Biochemist: The target is a PAS fold-4 domain-containing protein, possibly just one domain of it, and the binder is a nanobody.

Target: MSTAVWDLRTDQVSWQPEVYRLLGRDPRLGPLSLDQLLRADRPTLRRVVTSALLRGQAESGLVPIEQPGDEPRHLQVTGVPMLDQDGQVTALRMSLRQLA

Starting binder: QVQLVESGGGLVQPGGSLRLSCAASGFTISNKFMYWVRQAPGKGPEWLSHMLGPDGYTKYTDSVKGRFTISRDNAKNTLYLQMNSLKPDDTAVYYCVAFIFNGGLRIYWGQGTQVTVSS

Structure prediction before any mutation:
């Protein structure tokens, strides 16, 4: 299980190294910002993030991973918003797990 | 003071059209993440459409794609939702929502406007 965190107070984004591989992103580009994520053509990932933020609750979804010559595999994605005492979202934590 | 005020709801027959407005004050919508969300009785909020940032990038949920159109008028600081080919399943309270990033994310909701689609 790999973790990505968007810290909305500091605008820092932290991806564990495996996240780049799982999402097919060149690590030299750095992690996706929340703005980039919401614009990406990744409908399930966008839905999980948007729903988690709007509802203030954990949301999950399955994202297909394309692999050359192999049967497609799925990535289980869970987005968890972190809230302060005033109900403001201060961070989004995303857990990614490749399914066999 | 951030404020979002929806208007334009009402009673309409199936197949009809409505245009919702969301007048914003206390911030400028042209570079914000703006959403239309609806909530039917007994259900959780359903994201419908959004318009993001200065270039106005838009997306729609599948249930409204092709029938609803989000737009904005930056000079009037107003967001719109054109709703065509309305169905009884579209009956809900419709909310304008803004994501504003300032040392954290604040999510502002309007009071909502009722849309009722019935014969």
């Amino acid at each position: 299980m790999s973790t990505a965190v968007w810290d909305l107070r500091t605008d820092q984004v932290s991806w564990q190294p495996e996240v780049y591989r799982l999402l097919g992103r060149d690590p030299r580009l750095g992690p996706l910002s929340l703005d980039q994520l919401l614009r990406a053509d990744r409908p399930t990932l966008r839905r999980v993030v948007t729903s988690a933020l709007l509802r203030g609750q954990a949301e999950s979804g399955l994202v297909p991973i394309e692999q050359p010559g192999d049967e497609p595999r799925h990535l289980q994605v869970t987005g968890v918003p972190m809230l302060d005492q005033d109900g403001q979202v201060t961070a989004l934590r995303m857990s990614l797990r490749q399914l066999a | 003071q951030v404020q979002l005020v929806e208007s334009g709801g009402g009673l309409v027959q199936p197949g009809g059209s409505l245009r919702l407005s969301c007048a914003a004050s206390g911030f400028t919508i042209s570079n914000k993440f703006m959403y239309w969300v609806r909530q039917a009785p007994g259900k959780g909020p359903e994201w419908l459409s959004h318009m993001l940032g200065p270039d106005g990038y838009t997306k729609y949920t599948d249930s409204v794609k092709g029938r609803f159109t989000i737009s904005r008028d930056n000079a009037k600081n107003t967001l719109y939702l054109q709703m065509n080919s309305l169905k009884p399943d579209d009956t809900a309270v419709y909310y304008c929502v803004a994501f504003i990033f300032n040392g954290g994310l604040r999510i502002y909701w309007g009071q909502g406007t009722q849309v009722t689609v019935s014969s």

Where is the site?

Structural biologist: It spans the target's helical stretch from L34 to R55, a strand around V89, and nearby loops. Numbering is sequential along each chain, with no antibody scheme. All structures and shifts in binding here are computed, not measured.

Biochemist: The first round is F33L/G53V/F99L/G103Y. F33 rests on target D35 and L38, and F99 on L53 and L54. G53 grazes target R39, and G103 grazes L8 and R9. What's the outcome?

Structural biologist: A predicted reduction in binding, with no reliable pose. Shrinking the aromatics or crowding the glycine positions could each be responsible.

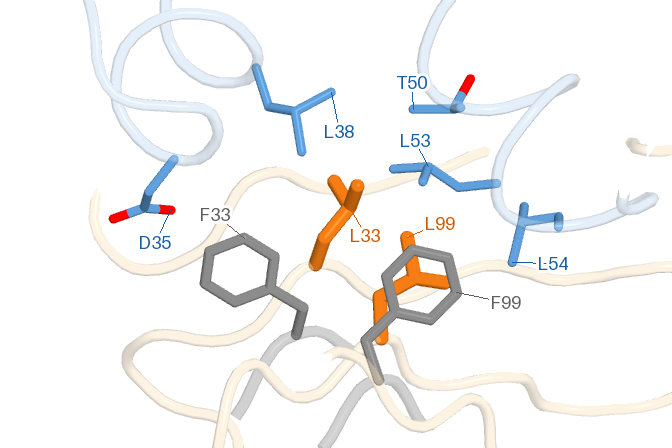
F33L and F99L near target D35, L38, L53 and L54, with old side chains gray, new ones orange and target residues blue. Here and below, any dashes link polar atoms that lie close in one sampled model; the description keeps to bonds found in a majority of the models.

Biochemist: Does F99Y alone, at that contact with target L53 and L54, enhance binding?

Structural biologist: No, modelled binding falls and the pose is uncertain. The added hydroxyl may be poorly accommodated among leucines.

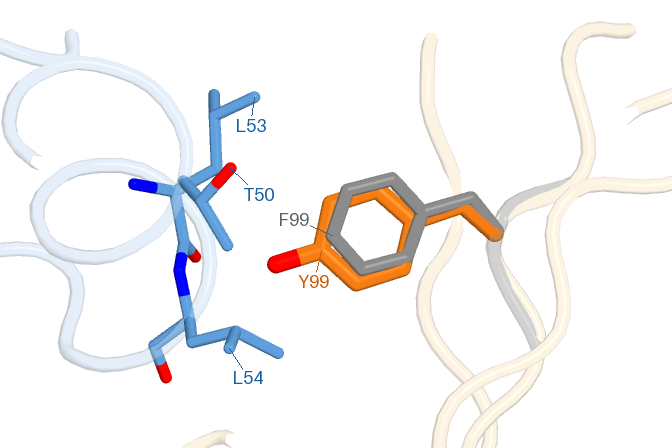
F99Y laid onto the earlier pose, near target T50, L53 and L54.

Biochemist: Next is D55R/Y57W/G103W/L105N. D55 has no stable partner, Y57 brushes target R39, and G103 brushes L8 and R9. L105 lies against target L8, L53 and V89, pairing backbones with V89. The likely effect?

Structural biologist: Likely a loss in binding, with no dependable pose. Asparagine may suit that greasy patch poorly, though the other changes could contribute.

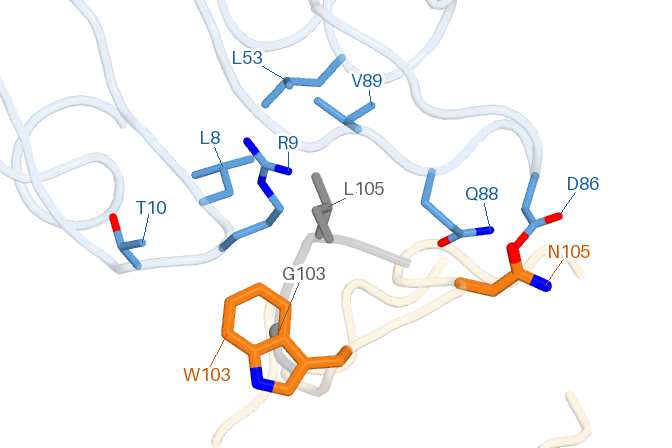
L105N and G103W laid onto the earlier pose, near target L8, R9, L53 and V89.

Biochemist: Would F33I, in CDR1 against target D35 and L38, be preferred over the starting design?

Structural biologist: Yes, it is predicted to bind far better and becomes the current lead. I33 keeps only the L38 contact, while binder H50 now meets L38 and hydrogen-bonds to its backbone. The smaller side chain probably lets CDR2 settle closer.

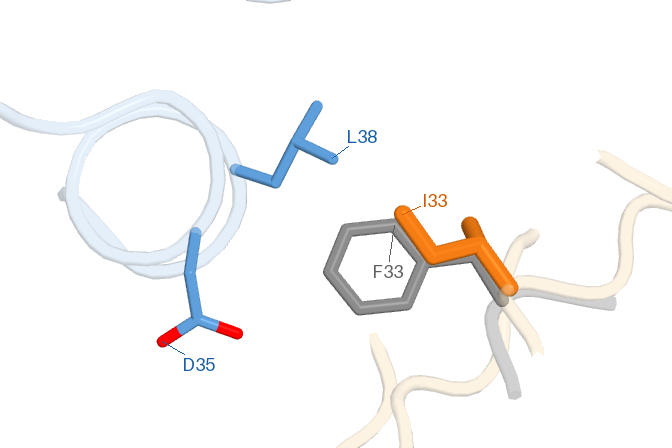
F33I beside target D35 and L38.

Biochemist: Does Y35T/R106I raise binding? Y35 sits on target T50, while R106 touches target Q88 and hydrogen-bonds to the D86 backbone.

Structural biologist: No, computed binding is far worse, and no clear pose emerges. Isoleucine cannot make arginine's side-chain hydrogen bond, but the two changes aren't separated here.

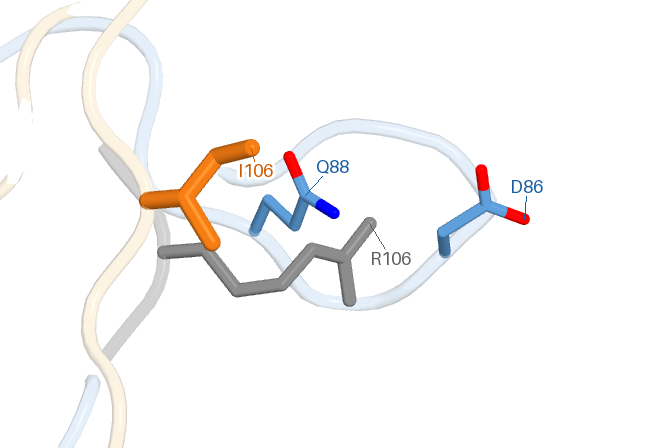
R106I beside target D86 and Q88.

Biochemist: K59 lies against the like-charged target R46, and G103 skims target R9 and Q88. Can K59Q/G103K be considered beneficial?

Structural biologist: Yes, binding is predicted to improve, and both carry forward. Q59 still touches R46, presumably without the repulsion. The backbones of binder K103 and N102 hydrogen-bond to Q88, so either change could be helping.

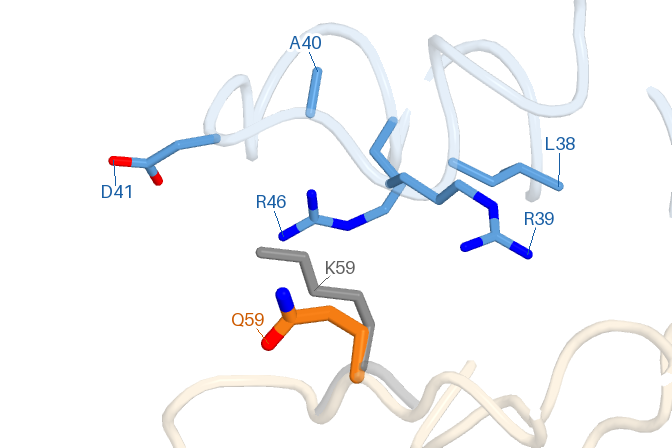
K59Q near target L38, R39 and R46.

Biochemist: What comes of Y57R/G104S/R106D/I107Y? Y57 contacts target R39 and bonds to its backbone. G104 pairs backbones with target L8, R106 bonds to the D86 backbone, and I107 touches L53.

Structural biologist: A large predicted reduction, with the pose unresolved. Arginine near target R39 and aspartate near target D86 could both introduce repulsion.

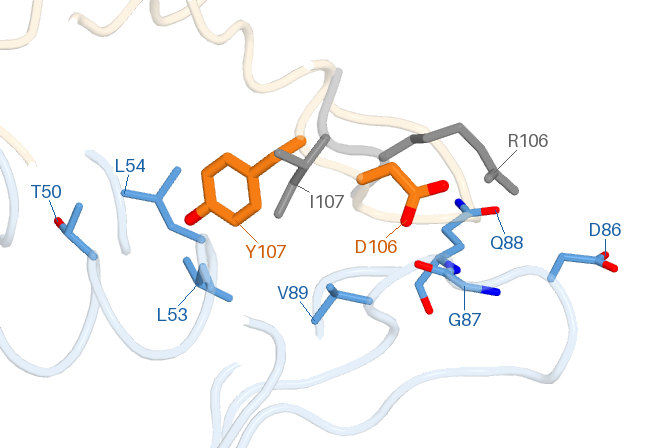
I107Y and R106D laid onto the earlier pose, near target L53, D86 and Q88.

Biochemist: Does H50A/L52N/Y57W/L105S enhance binding? In CDR2, H50 contacts target L38 and R46, L52 contacts L38 and R39, and Y57 contacts R39. L105 holds target L8, L53 and V89.

Structural biologist: No, modelled binding drops. The pose shifts, and A50 has no lasting contact. N52 and W57 hydrogen-bond to target R39, while S105 bonds to L8 and D11. These bonds apparently don't repay the lost hydrophobic contacts, the lost bonds to Q88, and the broken salt bridge between binder D55 and R39.

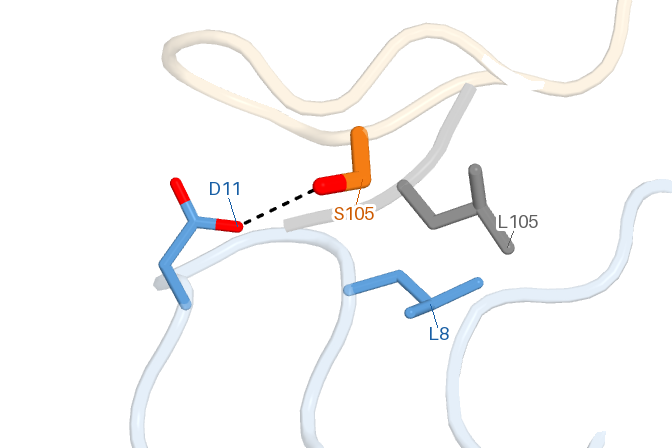
L105S near target L8 and D11, with the old binder laid onto the new pose.

Biochemist: What's the likely effect of L105Y/R106D, where leucine meets target L8, L53 and V89 and arginine bonds to the D86 backbone?

Structural biologist: Likely a large loss in binding, without a trustworthy pose. Tyrosine may be too bulky, or the charge reversal may be enough by itself.

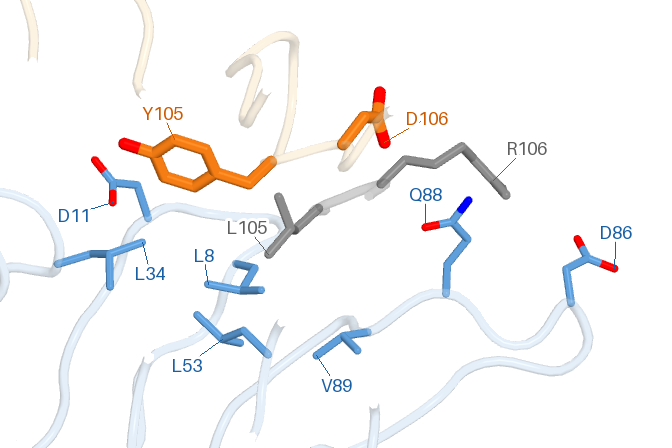
L105Y and R106D near target L8, L53, D86 and V89.

Biochemist: Would I33V/L52F/D55G/Y57F be preferred? I33 and L52 touch target L38, L52 and Y57 touch R39, D55 salt-bridges to R39, and Y57 bonds to its backbone.

Structural biologist: No, the current lead is predicted to bind far better. The variant has no convincing pose. It removes the carboxylate and hydroxyl serving R39 and reshapes the residues facing L38, and either could be costly.

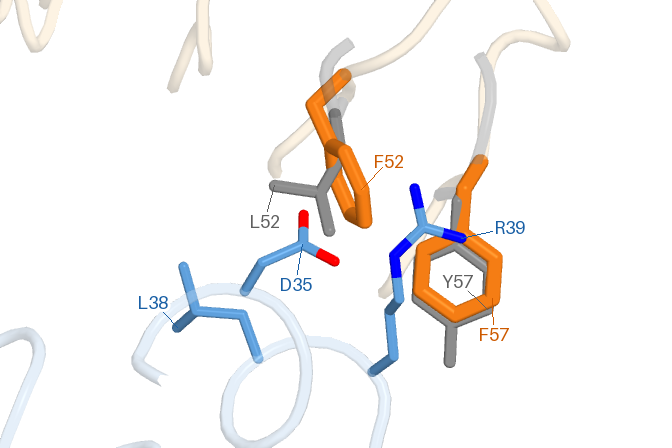
L52F and Y57F laid onto the earlier pose, near target D35, L38 and R39.

Biochemist: Does Y57D/K103G make it bind better? Y57 has that bond to target R39, and the K103 backbone bonds to target Q88.

Structural biologist: No, computed binding stays about the same, so the current lead stands. D57 finds no steady partner, and G103 only grazes the target. The D55 salt bridge and some L38 contacts go, but binder N31 and I33 reach target R39, and Y35 bonds to target T50. The trades seem to cancel.

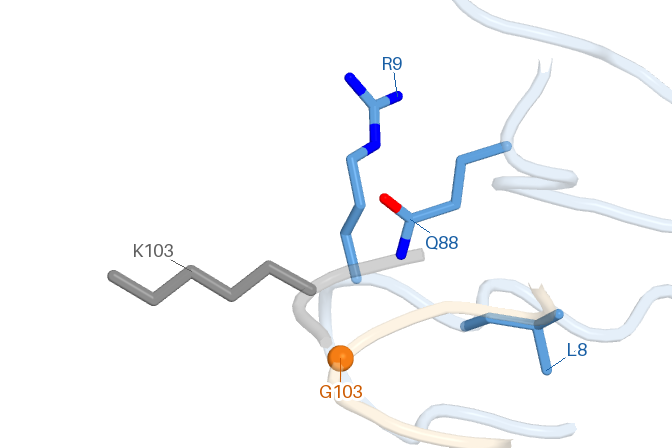
K103G near target L8, R9 and Q88.

Biochemist: Is L105A/R106D beneficial, again at the contacts with target L8, L53, V89 and D86?

Structural biologist: No, it is predicted to be strongly detrimental, leaving no credible pose. Alanine would cover little of the hydrophobic patch, although R106D again confounds the comparison.

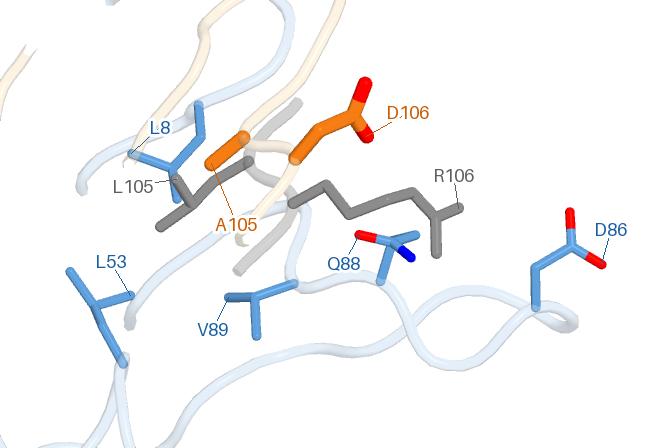
L105A and R106D near target L8, L53, D86 and V89.

Biochemist: What's the outcome of D55E/L105I, at the salt bridge to target R39 and the patch around target V89?

Structural biologist: A large predicted reduction in binding, with no settled pose. Both changes preserve the chemistry, so geometry may matter: glutamate reaches farther, and isoleucine branches closer to the backbone.

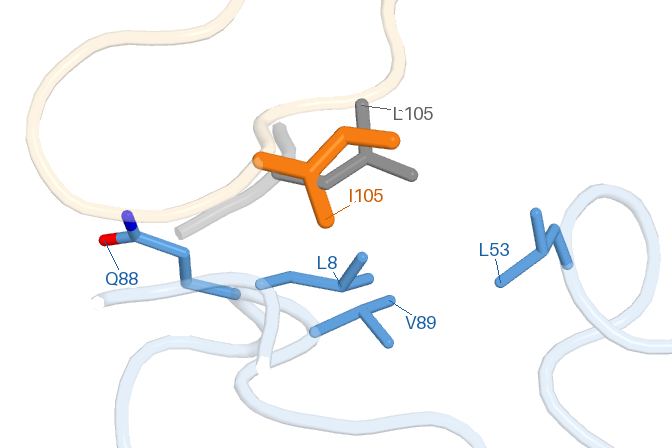
L105I laid onto the earlier pose, near target L8, L53 and V89.

Biochemist: Does Y35T/Y57Q/K103G/G104L enhance binding? Y35 rests on target T50, Y57 bonds to R39, and the backbones of K103 and G104 bond to target Q88 and L8, respectively.

Structural biologist: Yes, modelled binding improves, making this the current lead. L104 nestles against target L8, R9, Q88 and T90, while T35, Q57 and G103 make only glancing contact. Binder N31 and I33 reach target R39, and W47 moves from target T50 to R47, though H50 and L52 leave L38. The added leucine surface plausibly helps, but it isn't isolated. Y35T is evidently tolerable in this company, which casts suspicion on R106I earlier.

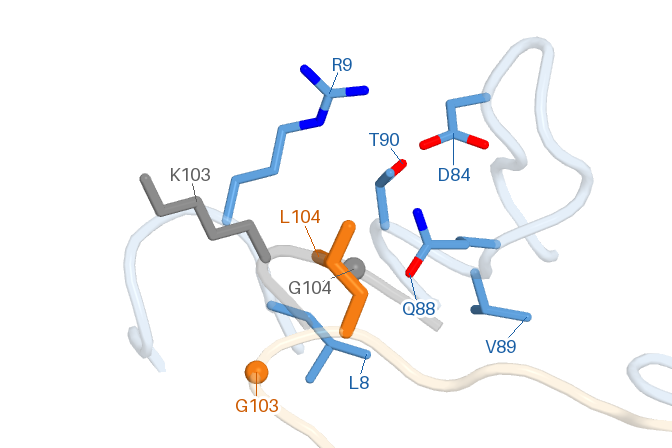
G104L and K103G near target L8, R9, Q88 and T90.

Biochemist: What's the likely effect of L52G/V97I? L52 now touches target R46 and bonds through its backbone to R39, while V97 just reaches target L54.

Structural biologist: Likely a large loss in binding. G52 makes no stable contact. I97 presses on L54, but binder V37 and W47 lose that residue, and P45 loses its bond to target R55. Glycine may loosen CDR2, or isoleucine may push the framework away.

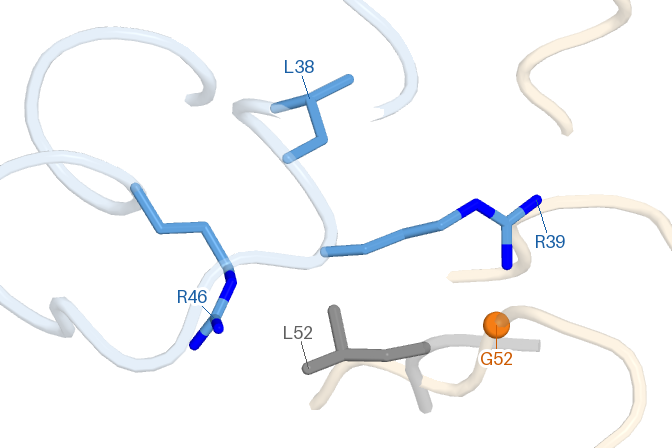
L52G near target L38, R39 and R46.

Biochemist: Would F99D/R106H be preferred? F99 covers target L53 and L54, and R106 leans on target Q88.

Structural biologist: No, the current lead is expected to bind far better, and the variant's pose is uncertain. Burying a charge among leucines is probably costly, though histidine may contribute.

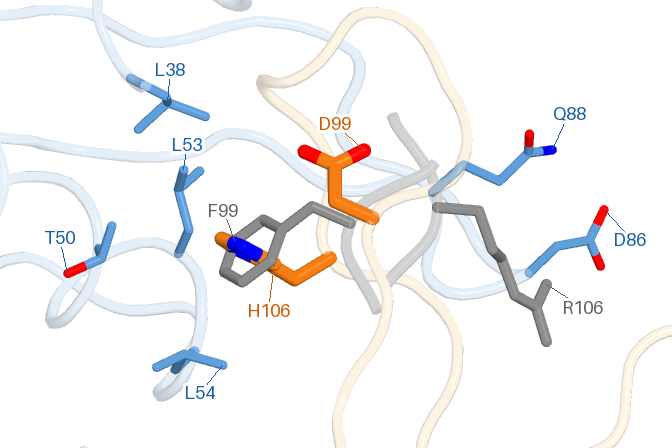
R106H and F99D laid onto the earlier pose, near target L53, L54 and Q88.

Biochemist: Does L52Y, at the contact with target R39 and R46, raise binding?

Structural biologist: No, predicted binding is far worse. Y52 touches both arginines and hydrogen-bonds to R46, yet binder L104 loses target L8, Q88 and T90. The larger ring may tilt the binder, sacrificing distant contacts for a local gain.

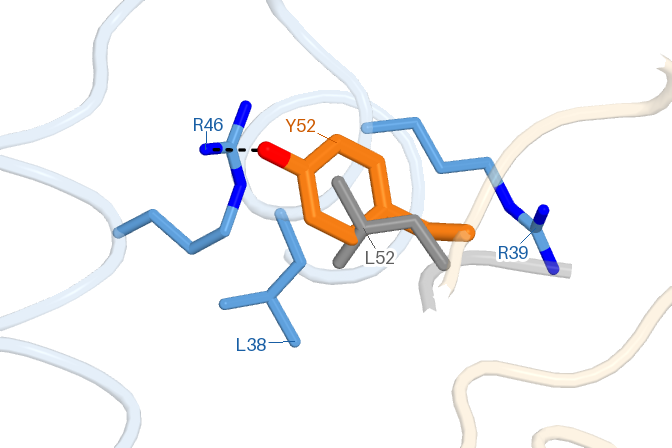
L52Y near target L38, R39 and R46.

Biochemist: Which design is best overall?

Structural biologist: The one carrying F33I/Y35T/Y57Q/K59Q/G104L, with position 103 back to glycine. It has a confidently modelled interface and is predicted to bind far better than the start.

Final binder: QVQLVESGGGLVQPGGSLRLSCAASGFTISNKIMTWVRQAPGKGPEWLSHMLGPDGQTQYTDSVKGRFTISRDNAKNTLYLQMNSLKPDDTAVYYCVAFIFNGLLRIYWGQGTQVTVSS

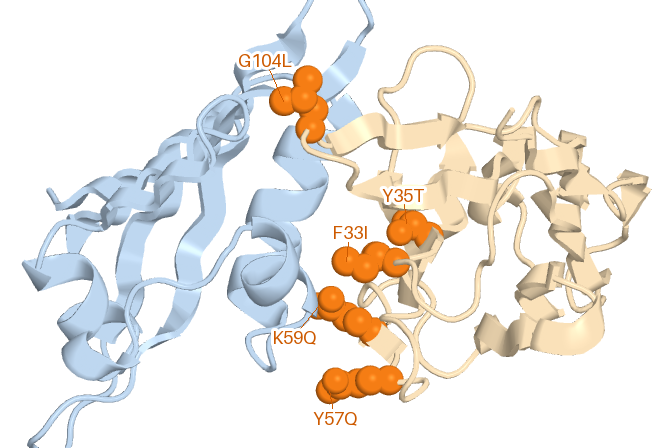
The final complex, with the target pale blue, the binder pale orange and side chains differing from the start as orange spheres.

Biochemist: So what does this target want from a binder?

Structural biologist: The predictions favor well-fitted hydrophobic side chains. Target L53 and L54 are covered by binder F99, with I107 and framework V37, W47 and W109 alongside. Target L38 takes F101 and I33, where isoleucine beats phenylalanine. Leucines at 104 and 105 cover the region around target L8 and V89, with L105 pairing backbones with V89.

The target's arginines appear to suit neutral or acidic partners: the backbones of binder N31 and L52 at R39, Q59 at R46, and D62 at R47.

The predictions argue against tyrosine at binder 52 or 99, and probably against a positive charge facing target R46. Every variant replacing L105 or R106 also fares worse, though neither is changed alone. A new hydrogen bond is a poor bargain if it costs hydrophobic contact elsewhere.